Researcher: The binder covers a sheet of strands and the neighbouring loops on 60S ribosomal protein L38 from Exobasidiomycetes, a surface mixing hydrophobic side chains with lysines and arginines.

The target is: MRSLAAGHGSQDTASMPKQVTDIKQFLEIARRKDARAAHVKRTLTKTGSTQTKFKVRCARYLYTLVVDDKEKAEKLKQSLPPGLNVKDVGVKGKATRK

The starting design, a helical minibinder of 92 residues, is: SAEFNMAIADILFEAQGKYPKIMNKIRSAEMVLESPELRDLFDELGGKLIRLFDRVSEREIERAYRALERFMDDDEKIFFLAAFEEWKRRRQ

Here is the predicted structure of the unmutated complex.
């Protein structure tokens, strides 16, 4: 726990869910021993393209990666560690209202 | 607080994992609060949110919503707001 606060900038990243933008970094997180479960959720945009969100729950944080490229998302899904409890939570259609 | 925000995020994560098809059908807070189809989901996971909300002020709940907003999809936002609406109703 105290080594987490070894963050140099005194940033308390434990204060909220974390967004990850790098697929390689997300894979490293998903391989961690404390990664408990992961979700894959696809959303169809207004143009018919697919946005895929990956969420992984570790002991302390919930990490989110957003992938806009369908092919990269499928490769990432296939690259997730086999021991990780991955659930495909389905496809949500495009937002009709906000 | 950070712990409060993560507890909410964990409940929403659980809702998506346990009831993905039902979560994907959510379109309004009224639907969450009144539809028989969503009753089990709301009693279980909405109840967890309301119990968290009972420990803090309305302003703190609003602050948590803003902090979490960028991590939530529309169904999760609506679910949060439905629980918030029910929590407010119970206080009256």
């Amino acid at each position: 726990m105290r080594s987490l606060a070894a963050g140099h900038g005194s940033q308390d990243t434990a204060s909220m869910p974390k967004q990850v933008t790098d697929i390689k970094q997300f894979l490293e997180i998903a391989r961690r021993k404390d990664a408990r479960a992961a979700h894959v959720k696809r959303t169809l945009t207004k143009t018919g393209s697919t946005q895929t969100k990956f969420k992984v729950r570790c002991a302390r944080y919930l990490y989110t990666l957003v992938v806009d490229d369908k092919e990269k998302a499928e490769k990432l899904k296939q690259s997730l560690p086999p021991g990780l409890n991955v659930k495909d939570v389905g496809v949500k259609g495009k937002a009709t209202r906000k | 607080s950070a712990e409060f925000n993560m507890a909410i995020a964990d409940i929403l994560f659980e809702a998506q994992g346990k009831y993905p098809k039902i979560m994907n059908k959510i379109r309004s807070a009224e639907m969450v609060l009144e539809s028989p189809e969503l009753r089990d989901l709301f009693d279980e996971l909405g109840g967890k949110l309301i119990r968290l909300f009972d420990r803090v002020s309305e302003r703190e709940i609003e602050r948590a919503y803003r902090a979490l907003e960028r991590f939530m999809d529309d169904d999760e936002k609506i679910f949060f707001l439905a629980a918030f609406e029910e929590w407010k109703r119970r206080r009256q």

Modeller: All structures and effects here come from computation, not experiment. Each variant is compared with the reference, the best design so far.

Researcher: Does A2P with N24F weaken or strengthen the association with the target?

Modeller: It is predicted to strengthen it, and becomes the reference. In the binder's second helix, Asn24 hydrogen-bonds to the backbone of target Val89, whereas Phe24 lies against target Lys41 and the stretch from Val89 to Lys92. Near the binder's N-terminus, Pro2 touches target Ala14 instead of Ser15. The ring's broader coverage plausibly helps, though the mutations come together.

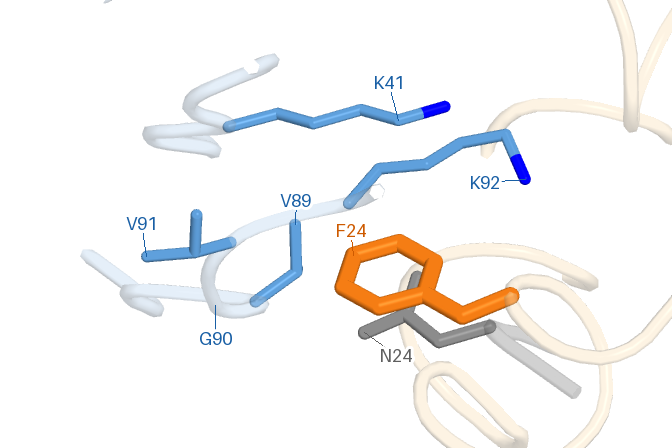
N24F beside target Lys41 and Val89 to Lys92, with the old side chain gray, the new one orange and target residues blue. In every panel, a dashed line is a polar contact in that particular model; the discussion ignores those that don't recur across predictions.

Researcher: Is the interaction likely to be reinforced by R27P?

Modeller: No, likely undermined. Arg27, in a binder loop, sits near the like charge of target Lys92, while proline makes no lasting contact. Removing repulsion ought to help, so the contacts don't explain this. Proline may constrain the loop unfavorably.

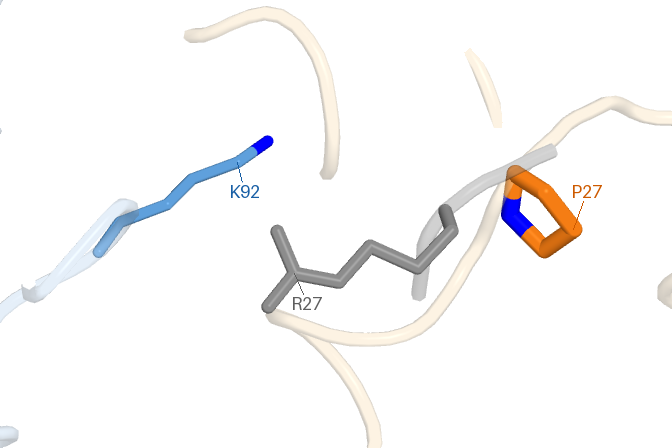
R27P with target Lys92.

Researcher: I claim the D75Q variant binds better than the reference. Agree or disagree?

Modeller: Disagree; it is predicted to bind worse. Asp75, in the binder's sixth helix, forms a salt bridge with target Lys41. Neutral glutamine offers hydrogen bonds to target Lys41 and Thr96 instead, and binder Phe24 loses touch with target Lys41 and Val89. The negative charge seems to matter.

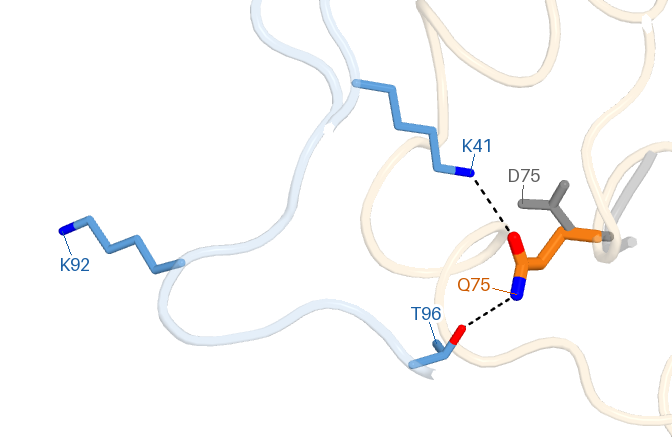
D75Q with target Lys41, Lys92 and Thr96.

Researcher: A quick check on I26Y with R70H: gain, loss, or wash?

Modeller: A predicted loss. Binder loop position 26 has no regular target contact as either residue. In the fifth helix, Arg70 only grazes target Gln19, and histidine gives that up. So little changes at the interface that the cause is unclear.

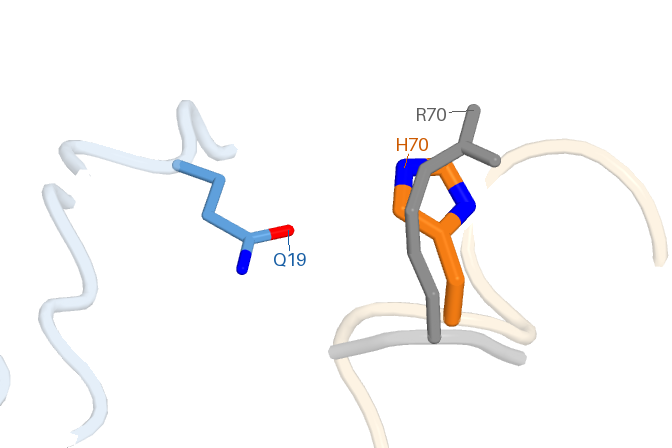
R70H with target Gln19.

Researcher: Can you tell me whether A9D with D73E damages the interface?

Modeller: Yes, predicted binding suffers greatly. Binder loop residue Asp73 forms salt bridges with target Lys41 and Lys53, and the longer glutamate keeps only the one to Lys53. In the first helix, Asp9 puts a charge against hydrophobic target Leu62, which alanine merely brushes. The binder shifts, and its Met6 loses contacts. Either mutation could be responsible.

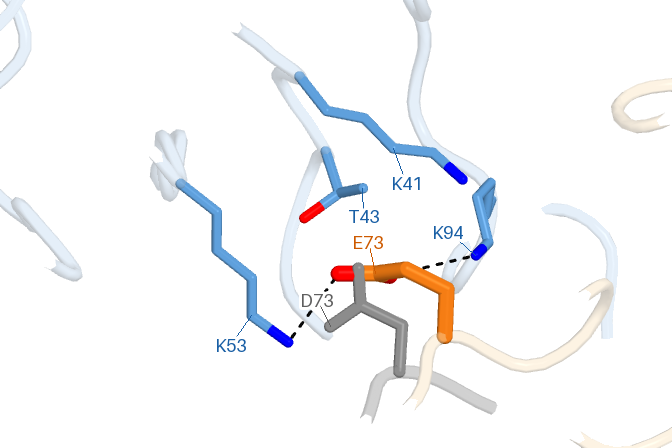
D73E with target Lys41, Thr43, Lys53 and Lys94.

Researcher: Does Q16M with A83V weaken or strengthen the association?

Modeller: It strengthens it in the predictions, so both mutations carry forward. Gln16, in the binder's first helix, rests against target Lys41; methionine also reaches target Val89, a suitable partner for a nonpolar chain. Binder Asp75 gains a salt bridge to target Lys92. Position 83, in the sixth helix, makes no consistent contact either way, but an indirect contribution remains possible.

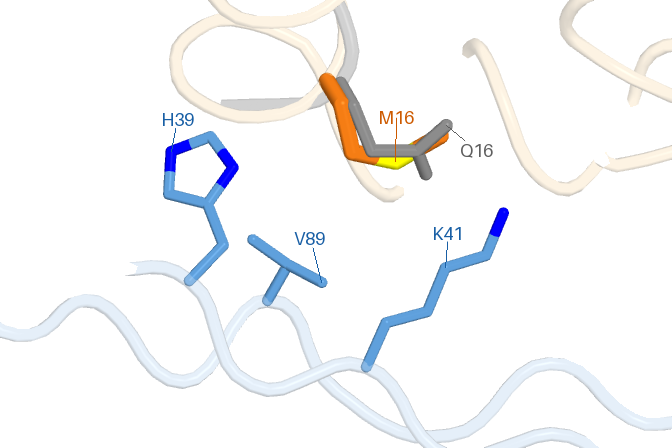
Q16M with target His39, Lys41 and Val89.

Researcher: Are F13R and F71W together likely to reinforce the interaction?

Modeller: No, they likely undermine it severely. Phe13, in the binder's first helix, nestles among target Ala37, Ala38, His39, Lys55, Arg57 and Leu62. Phe71, in the fifth, covers target Met16 to Gln19 and hydrogen-bonds through its backbone to target Lys55. The variant has no reliably predicted placement. Arginine might be repelled by its basic neighbours, or tryptophan might be too bulky.

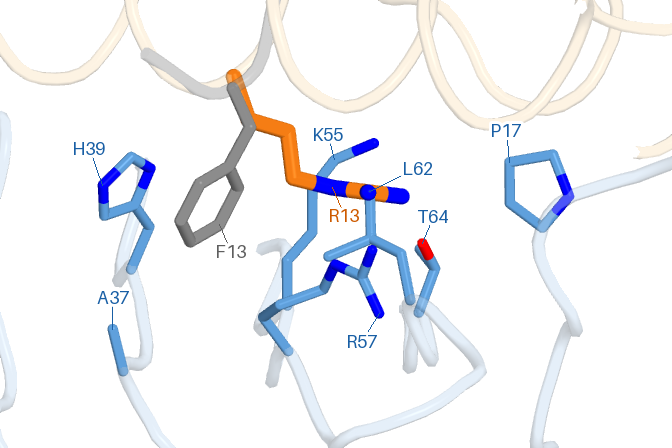
F13R, with the variant laid onto the earlier design's pose, near target His39, Lys55, Arg57 and Leu62.

Researcher: Suppose I say F13Y with D75W beats the reference. Do you agree?

Modeller: No; it is expected to bind far worse, and again its placement is uncertain. Tyrosine adds a hydroxyl to the binder's closely surrounded ring at 13, and tryptophan removes the charge that pairs with target Lys41 and Lys92. Both are plausible causes.

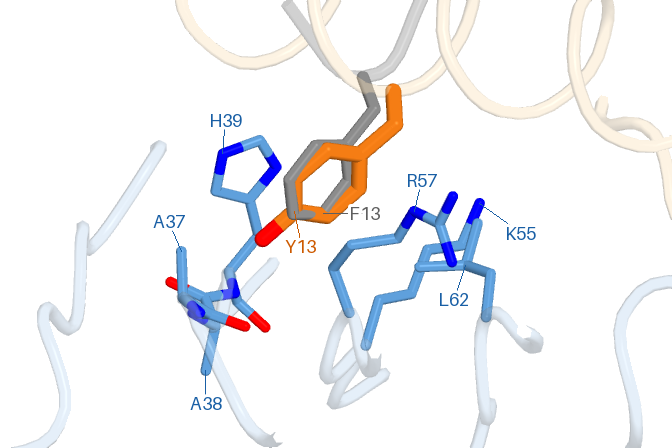
F13Y with target Ala37, Ala38, His39, Lys55, Arg57 and Leu62.

Researcher: Is F24Y a gain, a loss, or a wash?

Modeller: A large predicted loss. Binder Tyr24 keeps all of phenylalanine's partners and adds hydrogen bonds to the backbone of target Val89 and Gly90, while binder Phe71 loses target Met16. That hardly accounts for the size of the drop. Perhaps the new bonds don't repay the cost of stripping water from the hydroxyl.

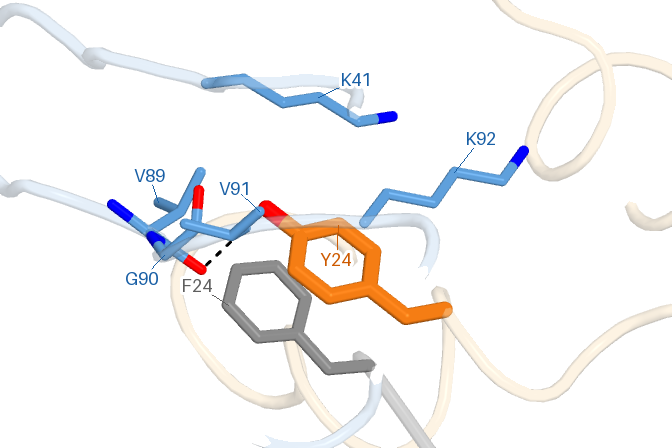
F24Y with target Lys41 and Val89 to Lys92.

Researcher: Does E3D damage the interface?

Modeller: No, it likely benefits binding, and this variant becomes the reference. Glu3, in the binder's N-terminal loop, has no stable contact, and aspartate only skims target Ser15. Nearby, however, binder Met6 gains a backbone-to-backbone hydrogen bond with target Ser15, and binder Asn5 meets target Met16. Binder Glu76 also pairs with target Lys55. The shorter side chain may help the start of the first helix settle.

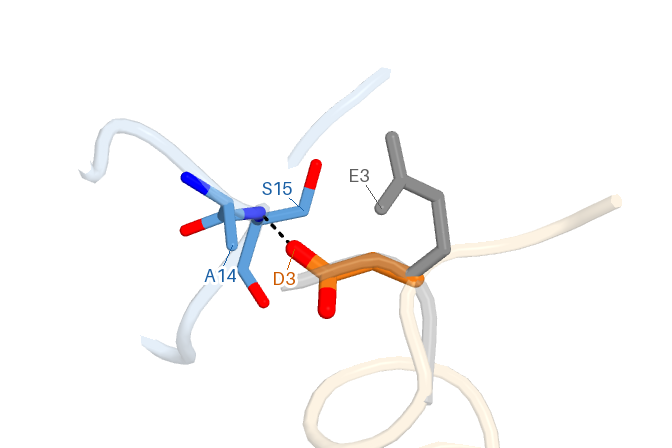
E3D with target Ala14 and Ser15.

Researcher: Does P20L make the association weaker or stronger?

Modeller: Much weaker, by prediction. Pro20, in the binder's second helix, sits against target Val89. Leucine keeps that contact and adds target Lys87, so the contacts offer no explanation. Proline's rigidity may shape the junction between the first two helices.

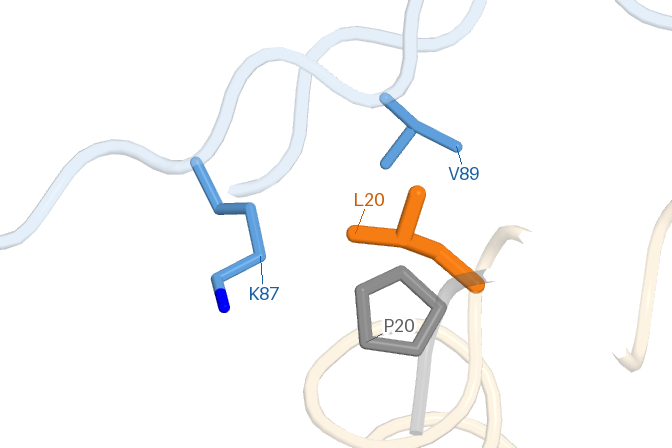
P20L with target Lys87 and Val89.

Researcher: Is A9L with F13Y likely to reinforce the interaction?

Modeller: No, it is likely badly undermined. Binder Leu9 touches target Pro17 just as alanine does, but Tyr13 retains only target His39 and Leu62 from phenylalanine's pocket. Binder Met6 also loses its bond to target Ser15 and its contact with target Tyr61. Either larger residue could be unseating the first helix.

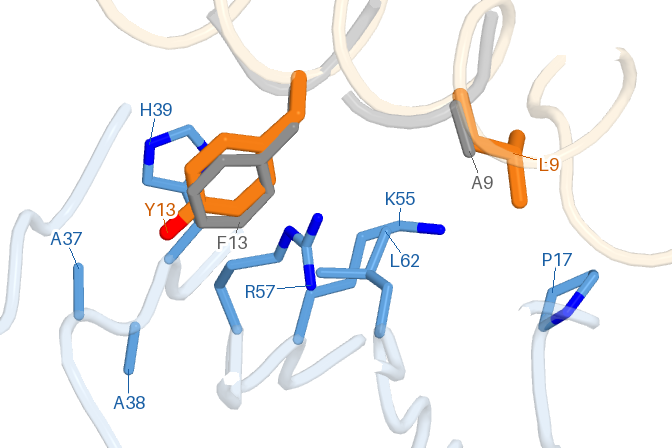
F13Y and A9L with target Pro17, His39, Lys55, Arg57 and Leu62.

Researcher: My next claim is that D10E improves on the reference. Agree or disagree?

Modeller: Disagree; the modelled binding is worse. Asp10, in the binder's first helix, forms a salt bridge with target Arg57. Glutamate still touches that arginine but loses the bridge, and neighbouring binder contacts with target Ser15, Met16 and Pro17 drop away. The charge is the same, so length appears to matter.

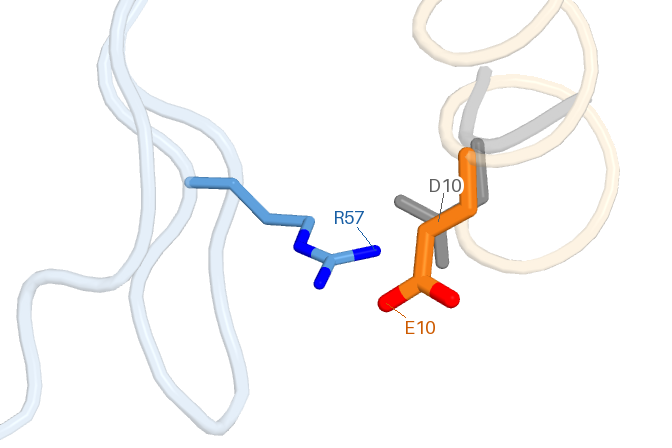
D10E with target Arg57.

Researcher: What about F24E: gain, loss, or wash?

Modeller: A computed loss. Of the ring's partners, binder Glu24 keeps only target Val91, and it forms no salt bridge with the nearby lysines. Binder Asp75 also loses its bridge to target Lys92. This spot seems to prefer broad nonpolar contact to a negative charge.

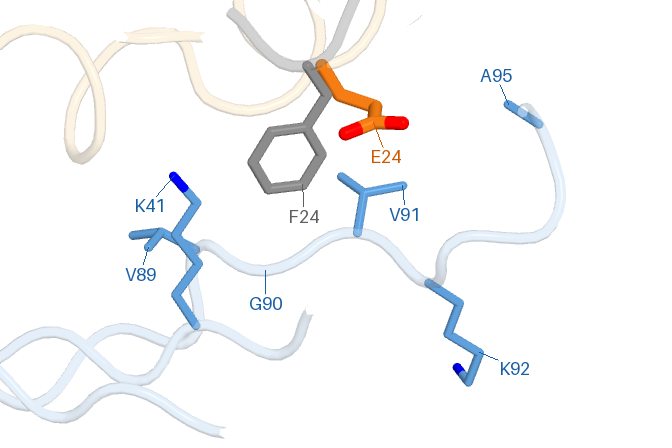
F24E with target Lys41, Val89 to Lys92 and Ala95.

Researcher: Would G17E with F71Y harm the interface?

Modeller: Yes, binding likely suffers heavily. Gly17, in the binder's first helix, lies just within reach of target His39, Lys87 and Val89; glutamate presses against His39 and may crowd it. Binder Tyr71 keeps phenylalanine's contacts and adds a hydrogen bond to the backbone of target Pro17, while binder Met6 loses its bond to target Ser15. Neither mutation can be singled out.

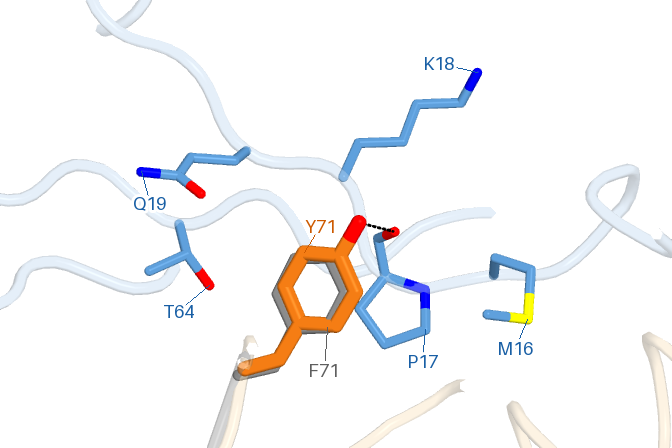
F71Y with target Met16 to Gln19 and Thr64.

Researcher: Does D74S with D75N weaken or strengthen the association?

Modeller: It is predicted to weaken it greatly. In the binder's sixth helix, Ser74 hydrogen-bonds to target Lys92, which Asp74 scarcely contacts. Asn75 replaces the salt bridges to target Lys41 and Lys92 with a hydrogen bond to Lys41. Losing negative charge beside these lysines is the probable cause, consistent with D75Q.

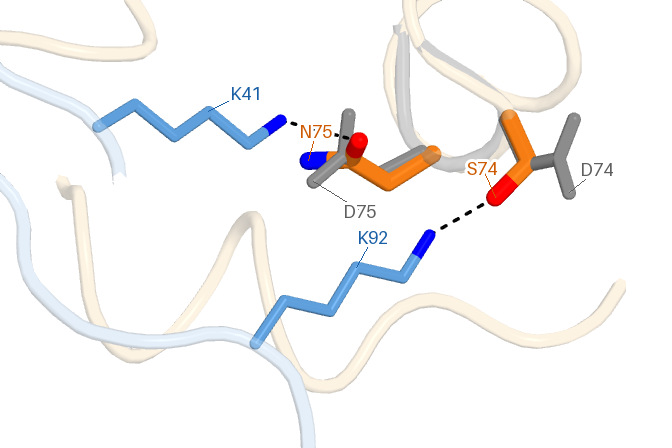
D75N and D74S, with the old binder laid onto the new pose, beside target Lys41 and Lys92.

Researcher: Which design comes out best overall?

Modeller: The one carrying A2P, E3D, Q16M, N24F and A83V. It is predicted to bind far better than the start, with a confidently modelled interface.

Its sequence is: SPDFNMAIADILFEAMGKYPKIMFKIRSAEMVLESPELRDLFDELGGKLIRLFDRVSEREIERAYRALERFMDDDEKIFFLAVFEEWKRRRQ

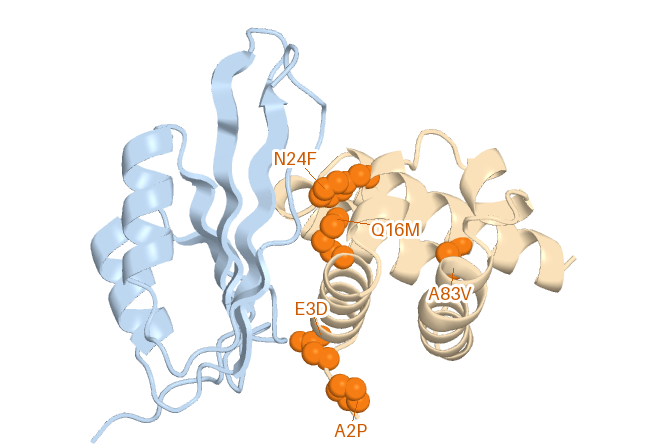
The final complex, with the target pale blue, the binder pale orange and side chains that differ from the start as orange spheres.

Researcher: So what does this target want from a binder?

Modeller: The predictions favor nonpolar contacts flanked by short acidic side chains. Binder Phe13 fills the pocket around target His39 and Leu62, Met6 and Phe71 cover the region around target Pro17, and Met16, Pro20 and Phe24 gather around target Val89. They also favor aspartates at binder position 10 for target Arg57, at 73 for target Lys41 and Lys53, and at 75 for target Lys41 and Lys92, plus one at 3, which seems to act indirectly.

On the binder, they argue against tyrosine or glutamate at 24, lengthening Asp10, neutralizing Asp75, leucine at 20 and proline at 27. Replacing Ala9, Phe13, Gly17, Phe71 or Asp73 also looks risky, though those mutations appear only in pairs. Extra contacts or hydrogen bonds alone do not ensure better predicted binding.